# Mutations at the interface of a minibinder with a DUF2195 family protein

The target is a DUF2195 family protein from Enterobacteriaceae.

Target sequence: MGNGCWILKYGCTVCTRNISEIPIYSSLRACVDIKPLKLRHVNNLLILNAEFTVKKNIQQCGCFYSFAHYVSVLLTQEPGEALTNPENHLQEGKFPLEKSRAQDLVISSESFWVKNKKLAVFIDCDWPGG

Starting binder sequence: MLEVKLDNNGKKQIVQQIDKTDLLLSIKIFYLEDTNTIIILVLYYDKKENRLRRVAITYPRKFTYEFVL

Predicted structure:
């Protein structure tokens, strides 16, 4: 009883929906292969699990850090336009990407609100100074 | 200034900064047992950008973190 549930003593809140409906865009694909594995709900969080296979240090793709940064966006228009408009940003985040691993990314902290919305995730370098 | 630092195999990095003039609204920490992952959710109002920021920092449990004021 601990497979994907937040608390073993509560009912499971993980719900799987079609992972292929959330495209992942990234400037890091020359260094890292990204394979979405699973989408689940934990409490009010929508969590994307993806396998990251590091072929080259992401510093060789222009990053200063071994951390990556991502933004999940609501797609009401072209993906590039959604990325540049903060009103479409649902969640941002940071995670270490120094070696290959499967990684959980929070793509919404209001998972009910985005249930039937088109979403995308952009994964790029983290930058100094925010 | 509030800083979140992570120790990444002996390399310490500042992964998130929140200016002292910004308004920190919430910090929540989650542990996902099935993937052994720590999630730090930070909600703050960014006064310079005049907008609410929702930042998730996710990392394997074996990393350490600290808040620095």

Every structure and every effect on binding described here is predicted by computation, not measured.

## The fifth strand and its neighbours

The first mutant is F30R/I57F/Y59K/K62R. In the starting binder, Phe30 rests on target Leu45 and Tyr59 on target Pro96, while Ile57 grazes target Lys94 and Lys62 lies near target Lys99. The mutant ranks far lower. Arg30 still reaches Leu45, but the other new residues find no steady partner. Losing the aromatic ring against Pro96 may contribute.

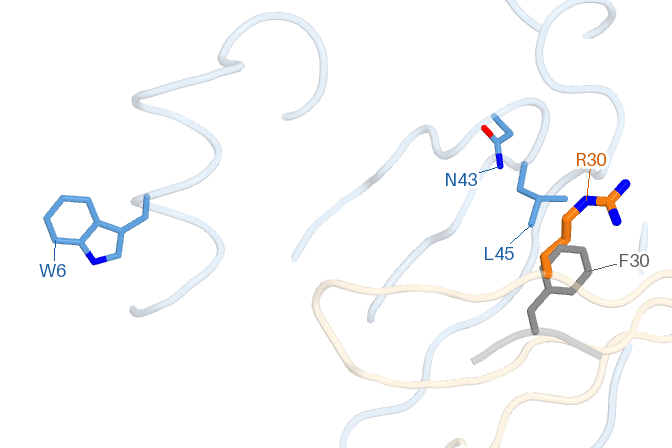
F30R beside target Trp6, Asn43 and Leu45, with the old side chain gray, the new one orange and target residues blue. Each close-up shows one of several predicted models, with close polar atoms joined by dashes; the text follows the consensus of the predictions, so the two can differ.

Q13R/V15I/R53A/P60Y replaces Gln13 and Val15, second-strand residues on target Phe67, along with fifth-strand Arg53 and Pro60, which meet target Glu92 and Arg101. The predicted loss is large, and the binder cannot be placed reliably. Alanine cannot keep the salt bridge to Glu92, one possible cause among several.

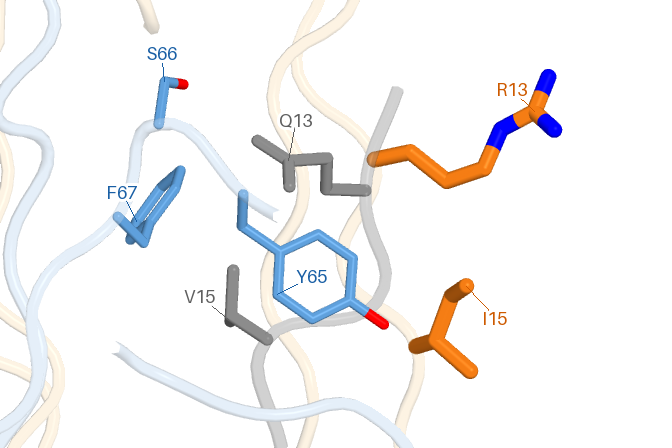
Q13R and V15I, overlaid on the earlier pose, near target Tyr65, Ser66 and Phe67.

Q13T/T58I alters Gln13, on target Phe67, and fifth-strand Thr58, whose side chain hydrogen-bonds to target Gln103 and the backbone of target Asp104. This mutant ranks higher and becomes the parent sequence, the basis for further mutations. Thr13 touches both Tyr65 and Phe67 of the target. Ile58 keeps the backbone pairing with target Lys94 and nestles against target Tyr70, Asp104, Leu105 and Val106. Covering this largely nonpolar patch plausibly outweighs the lost hydrogen bonds, although either mutation could supply the gain.

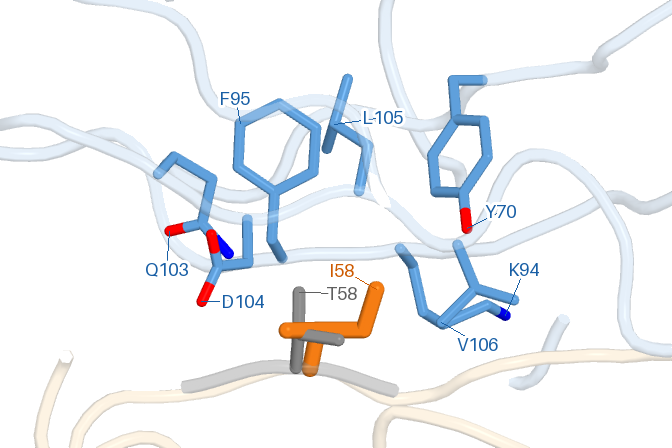
T58I among target Tyr70, Lys94, Phe95 and Gln103 to Val106.

L32R/I39V changes third-strand Leu32, which lies against target Val42, Ile47 and Asp104, and fourth-strand Ile39, against target Val106. By the model, the mutant is far less likely to bind, and no dependable pose emerges. A charge and a shorter side chain probably cover this hydrophobic surface poorly.

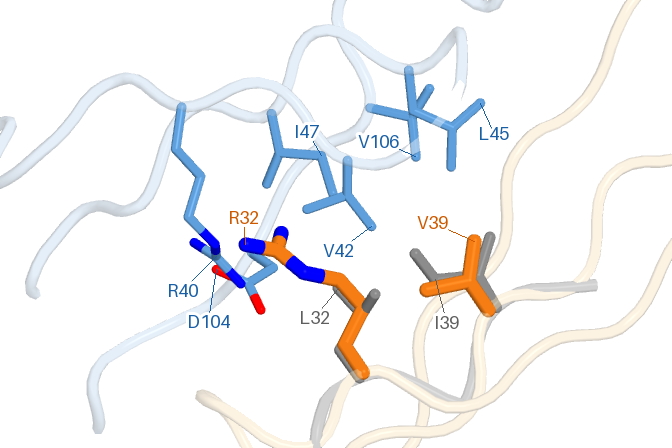
L32R and I39V, overlaid on the earlier pose, with target Val42, Ile47, Asp104 and Val106.

In Q16H/F30Y/Y31P/F63Y, the outgoing Gln16 hydrogen-bonds to target Lys94, Phe30 and Phe63 touch target Leu45 and Pro96 respectively, and Tyr31 has no steady partner. The result is a predicted gain, and all four mutations enter the parent sequence. His16 keeps the hydrogen bond and also leans on target Lys94 and Gly130, while Tyr30 adds target Asn43. Tyr63 stays on Pro96, and Pro31 remains out of contact. Extra packing with the old interactions preserved may explain the gain.

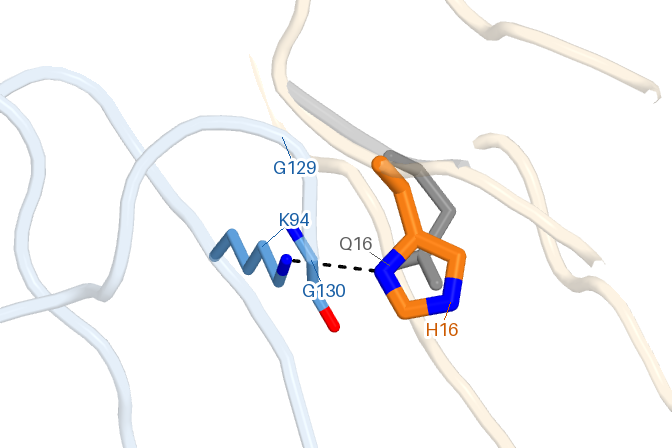
Q16H beside target Lys94, Gly129 and Gly130.

## The second strand and the sheet beside it

Q17S/I39E replaces Gln17, whose backbone pairs with target Gly129, and Ile39, on target Val106. It is predicted to diminish binding sharply, leaving the binder's placement uncertain. Glutamate is the likelier cause, since burying a carboxylate against valine is costly.

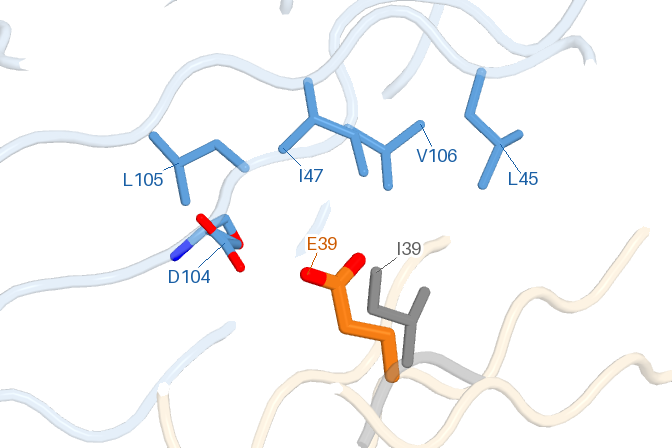
I39E near target Leu45, Ile47, Asp104 and Val106.

I14V/V15T changes Ile14, which only brushes target Tyr65, Pro128 and Gly129, and Val15, which sits on target Phe67 and bonds through its backbone to target Lys94. The mutant ranks lower. Thr15 retains both interactions and Val14 stays peripheral, but binder Tyr30 and Leu32 lose target Asn43 and Val42. A hydroxyl may suit the Phe67 ring less well than the methyl it replaces.

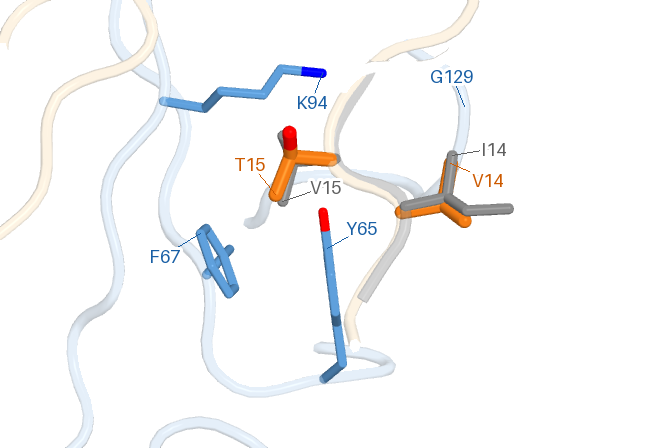
I14V and V15T with target Tyr65, Phe67, Lys94 and Gly129.

T13L/R54Y exchanges Thr13, on target Tyr65 and Phe67, and Arg54, whose backbone bonds to target Gln91 and Glu92. A predicted loss follows. Leu13 touches only Phe67, and Tyr54 reaches target Ser109 but gives up the Glu92 pairing. Binder Val15 and His16 lose their hydrogen bonds to target Lys94 as the binder's N-terminus makes new contacts, suggesting a less favorable seating of the second strand.

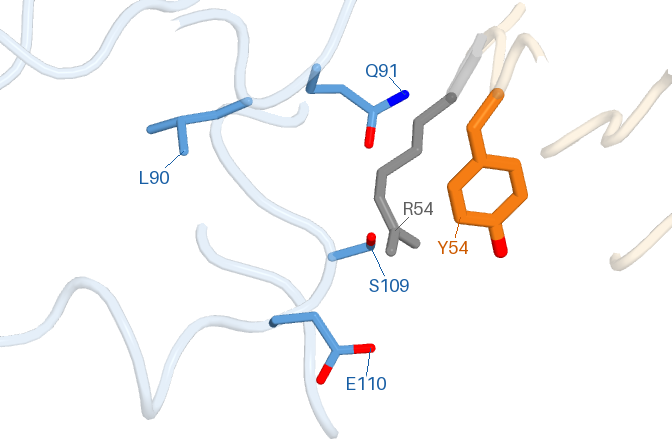
R54Y beside target Leu90, Gln91, Ser109 and Glu110.

I14T/K62G involves two marginal residues: Ile14 skims target Tyr65, Pro128 and Gly129, and loop residue Lys62 now has no steady contact. The pair is predicted to boost binding and is carried into the parent sequence. Thr14 is just as peripheral, and Gly62 gains no partner, so the contacts do not explain the improvement.

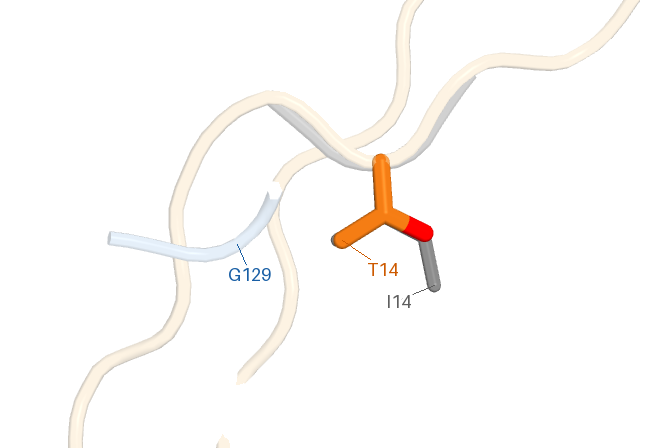
I14T beside target Gly129.

## The sheet face around position 58

Y30L/L32F/R54M/I58V alters Tyr30, on target Leu45; Leu32, on target Asp104; Arg54, bonded to target Gln91 and Glu92; and Ile58, against target Tyr70, Asp104 and Leu105. It ranks far below the parent sequence and yields no trustworthy pose. All the replacements are hydrophobic, which suggests that shape matters here as well as nonpolar character.

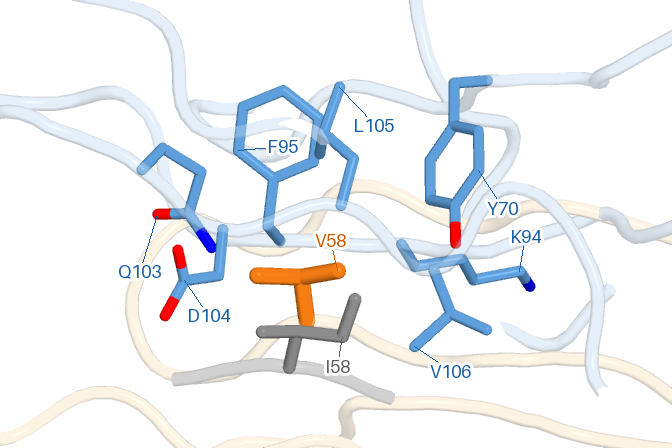
I58V, overlaid on the earlier pose, with target Tyr70, Phe95, Asp104 and Leu105.

Q17A/R51Q/R53P/I58L changes Ile58 in that same patch, together with Gln17, Arg51 and Arg53, the partners of target Gly129, Pro86 and Glu92. The model finds binding much less likely and cannot settle on a complex. Proline removes both a salt bridge and a backbone amide hydrogen, so it may disrupt the fifth strand whatever Leu58 does.

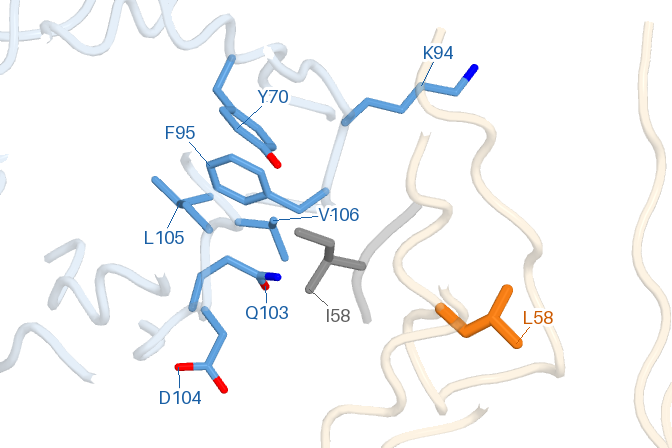
I58L among target Tyr70, Phe95, Asp104 and Leu105.

## Loops and outlying positions

E33D/R61S replaces two loop residues, neither in steady contact with the target. The predicted loss is large, with no reliable pose. The contacts offer no explanation, though an effect on the binder's own loop structure is conceivable.

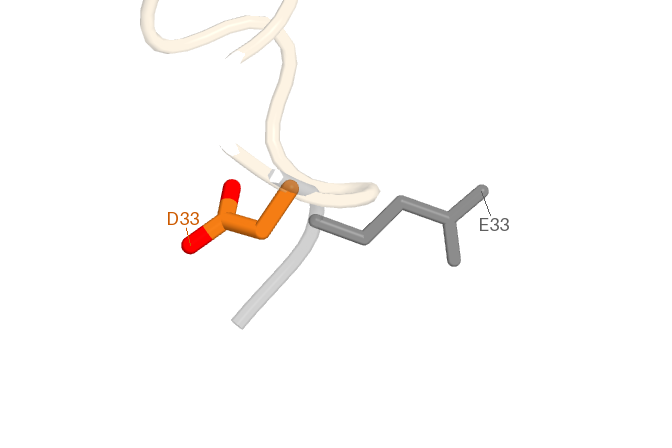
E33D, overlaid on the earlier pose, with no target residue close enough to draw.

N9D/K20S also changes loop residues that have no lasting target partner. It ranks far lower. Neither new residue engages the target, yet binder Leu6 and Thr13 leave target Phe67, and the binder's C-terminal segment moves onto target Phe67, Lys94 and Pro96. Both mutations make the binder more negative, which might indirectly prompt this rearrangement.

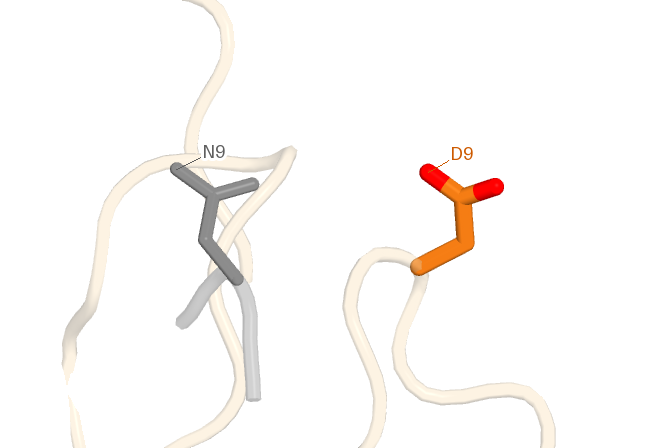
N9D, with the old binder overlaid on the new pose and no target residue close enough to draw.

E3K/N36G affects Glu3 in the first strand and Asn36 in the fourth, both without steady target contacts. It is predicted to diminish binding. The new residues remain unengaged, but binder Leu6 shifts from target Phe67 to Pro96, and binder Leu41 loses target Leu45. Glycine may loosen the sheet, although the charge reversal could also matter.

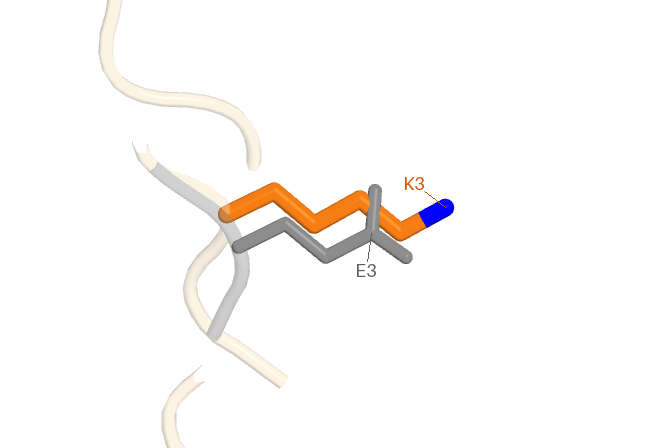
E3K, with no target residue close enough to draw.

## The flanks of the sheet and the paired strand

K11R/V15T/L32N/Y59I replaces the unengaged Lys11 along with Val15, Leu32 and Tyr59, which lie on target Phe67, Asp104 and Pro96 respectively. This mutant is far less likely to bind, by the model. Asn32 touches target Val42 instead, Ile59 has no steady partner, and Thr15 leaves target Phe67, as do binder Leu6 and Thr13. Weakened packing at several sites probably adds up.

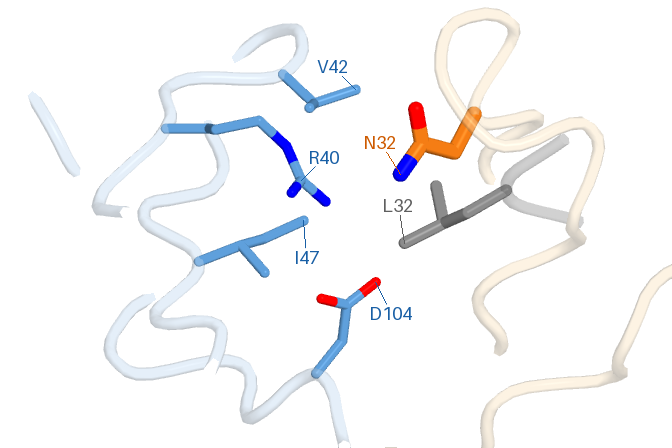
L32N near target Arg40, Val42, Ile47 and Asp104.

E33D/I57V shortens Glu33, which has no steady partner, and Ile57, which grazes target Lys94. The mutant ranks about level with the parent sequence, which is retained. Both new residues behave like the old ones. Since Asp33 is tolerated here, R61S becomes the likelier source of the loss in E33D/R61S.

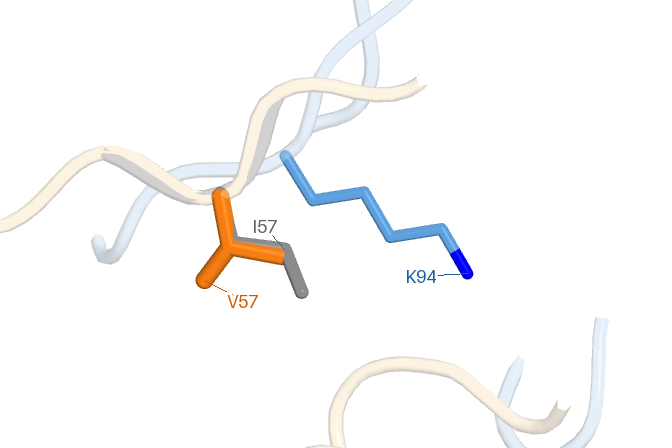
I57V beside target Lys94.

T13S/T14K changes Thr13, on target Tyr65 and Phe67, and its lightly touching neighbour Thr14. The outcome is a predicted loss. Ser13 holds only Phe67, which Lys14 merely brushes. Like leucine before it, serine misses Tyr65, hinting that threonine's branched shape helps it span both rings.

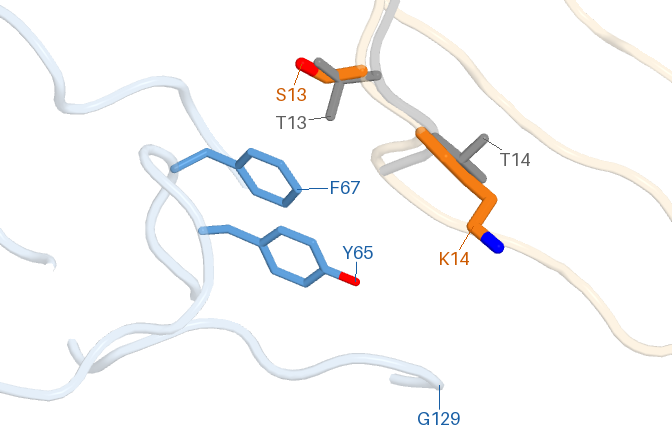
T13S and T14K with target Tyr65, Phe67 and Gly129.

L32E/R53H replaces Leu32, against target Asp104, and Arg53, salt-bridged to target Glu92. It ranks far lower, and its pose is undetermined. Glutamate would put a negative charge beside Asp104, while the shorter, mostly neutral histidine is unlikely to sustain the bridge.

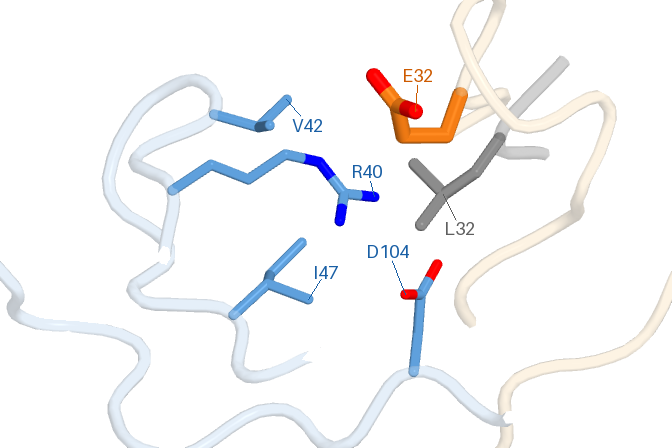
L32E near target Arg40, Val42, Ile47 and Asp104.

D34L/R51T/I58D/Y59I alters Asp34, salt-bridged to target Arg40; Arg51, on target Pro86; Ile58, in the patch around target Tyr70; and Tyr59, on target Pro96. The predicted loss is large, and the pose shifts. Thr51 keeps Pro86, but Leu34 and Ile59 have no steady partners. Asp58 hydrogen-bonds to target Gln103, forfeiting both the packing and the backbone pairing with target Lys94. A charge in this nonpolar patch plausibly compounds the loss of the salt bridge.

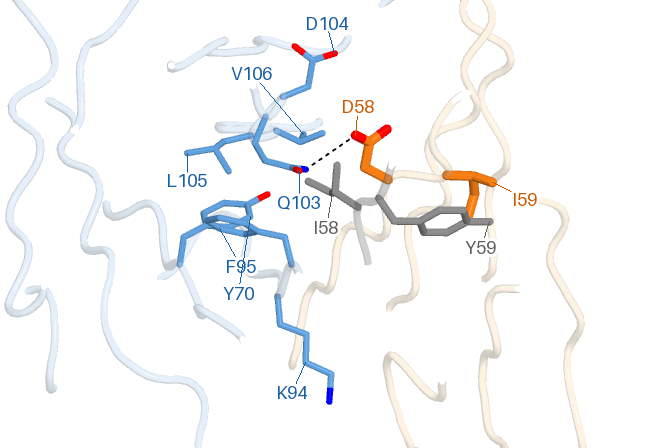
I58D and Y59I with target Tyr70, Lys94, Phe95 and Gln103 to Val106.

## The interface as a whole

The best design carries Q13T/I14T/Q16H/F30Y/Y31P/T58I/K62G/F63Y. It ranks far higher than the starting binder, and its interface is predicted with confidence.

Final binder sequence: MLEVKLDNNGKKTTVHQIDKTDLLLSIKIYPLEDTNTIIILVLYYDKKENRLRRVAIIYPRGYTYEFVL

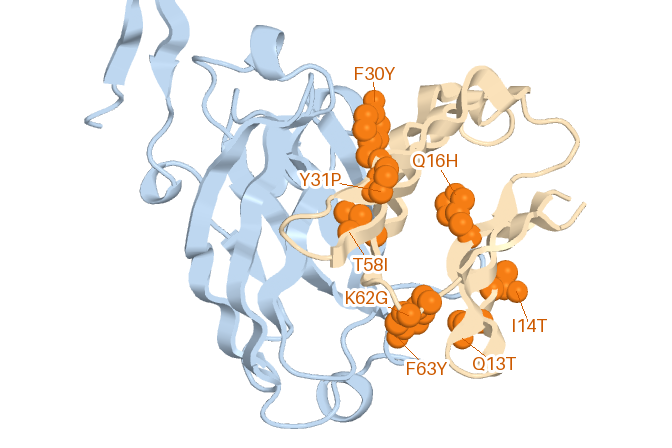
The final complex, with the target pale blue, the binder pale orange and side chains that differ from the start as orange spheres.

The predictions favor a binder whose fifth strand pairs, through the backbones of Arg54, Ala56 and Ile58, with target Glu92 and Lys94. Because mutations always come in groups, the side-chain preferences are inferences. Isoleucine at 58 appears to suit target Tyr70 and Leu105, while aliphatic Leu32, Ile39 and Leu41 cover the surface around target Leu45, Asp104 and Val106. Aromatic residues are favored at 30, on target Leu45, and at 59 and 63, on target Pro96.

On the second strand, the favored arrangement has threonine at 13 spanning target Tyr65 and Phe67, valine at 15 on the same Phe67, and histidine at 16 against target Lys94. An acid at 34 and arginine at 53 complement target Arg40 and Glu92.

The predictions disfavor mutants that put charge at 32, 39 or 58, make 15 polar, remove the ring at 59 or break either salt bridge. They also argue for care at outlying positions such as 9, 20 and 61, where mutations accompany large predicted losses despite the absence of steady target contact.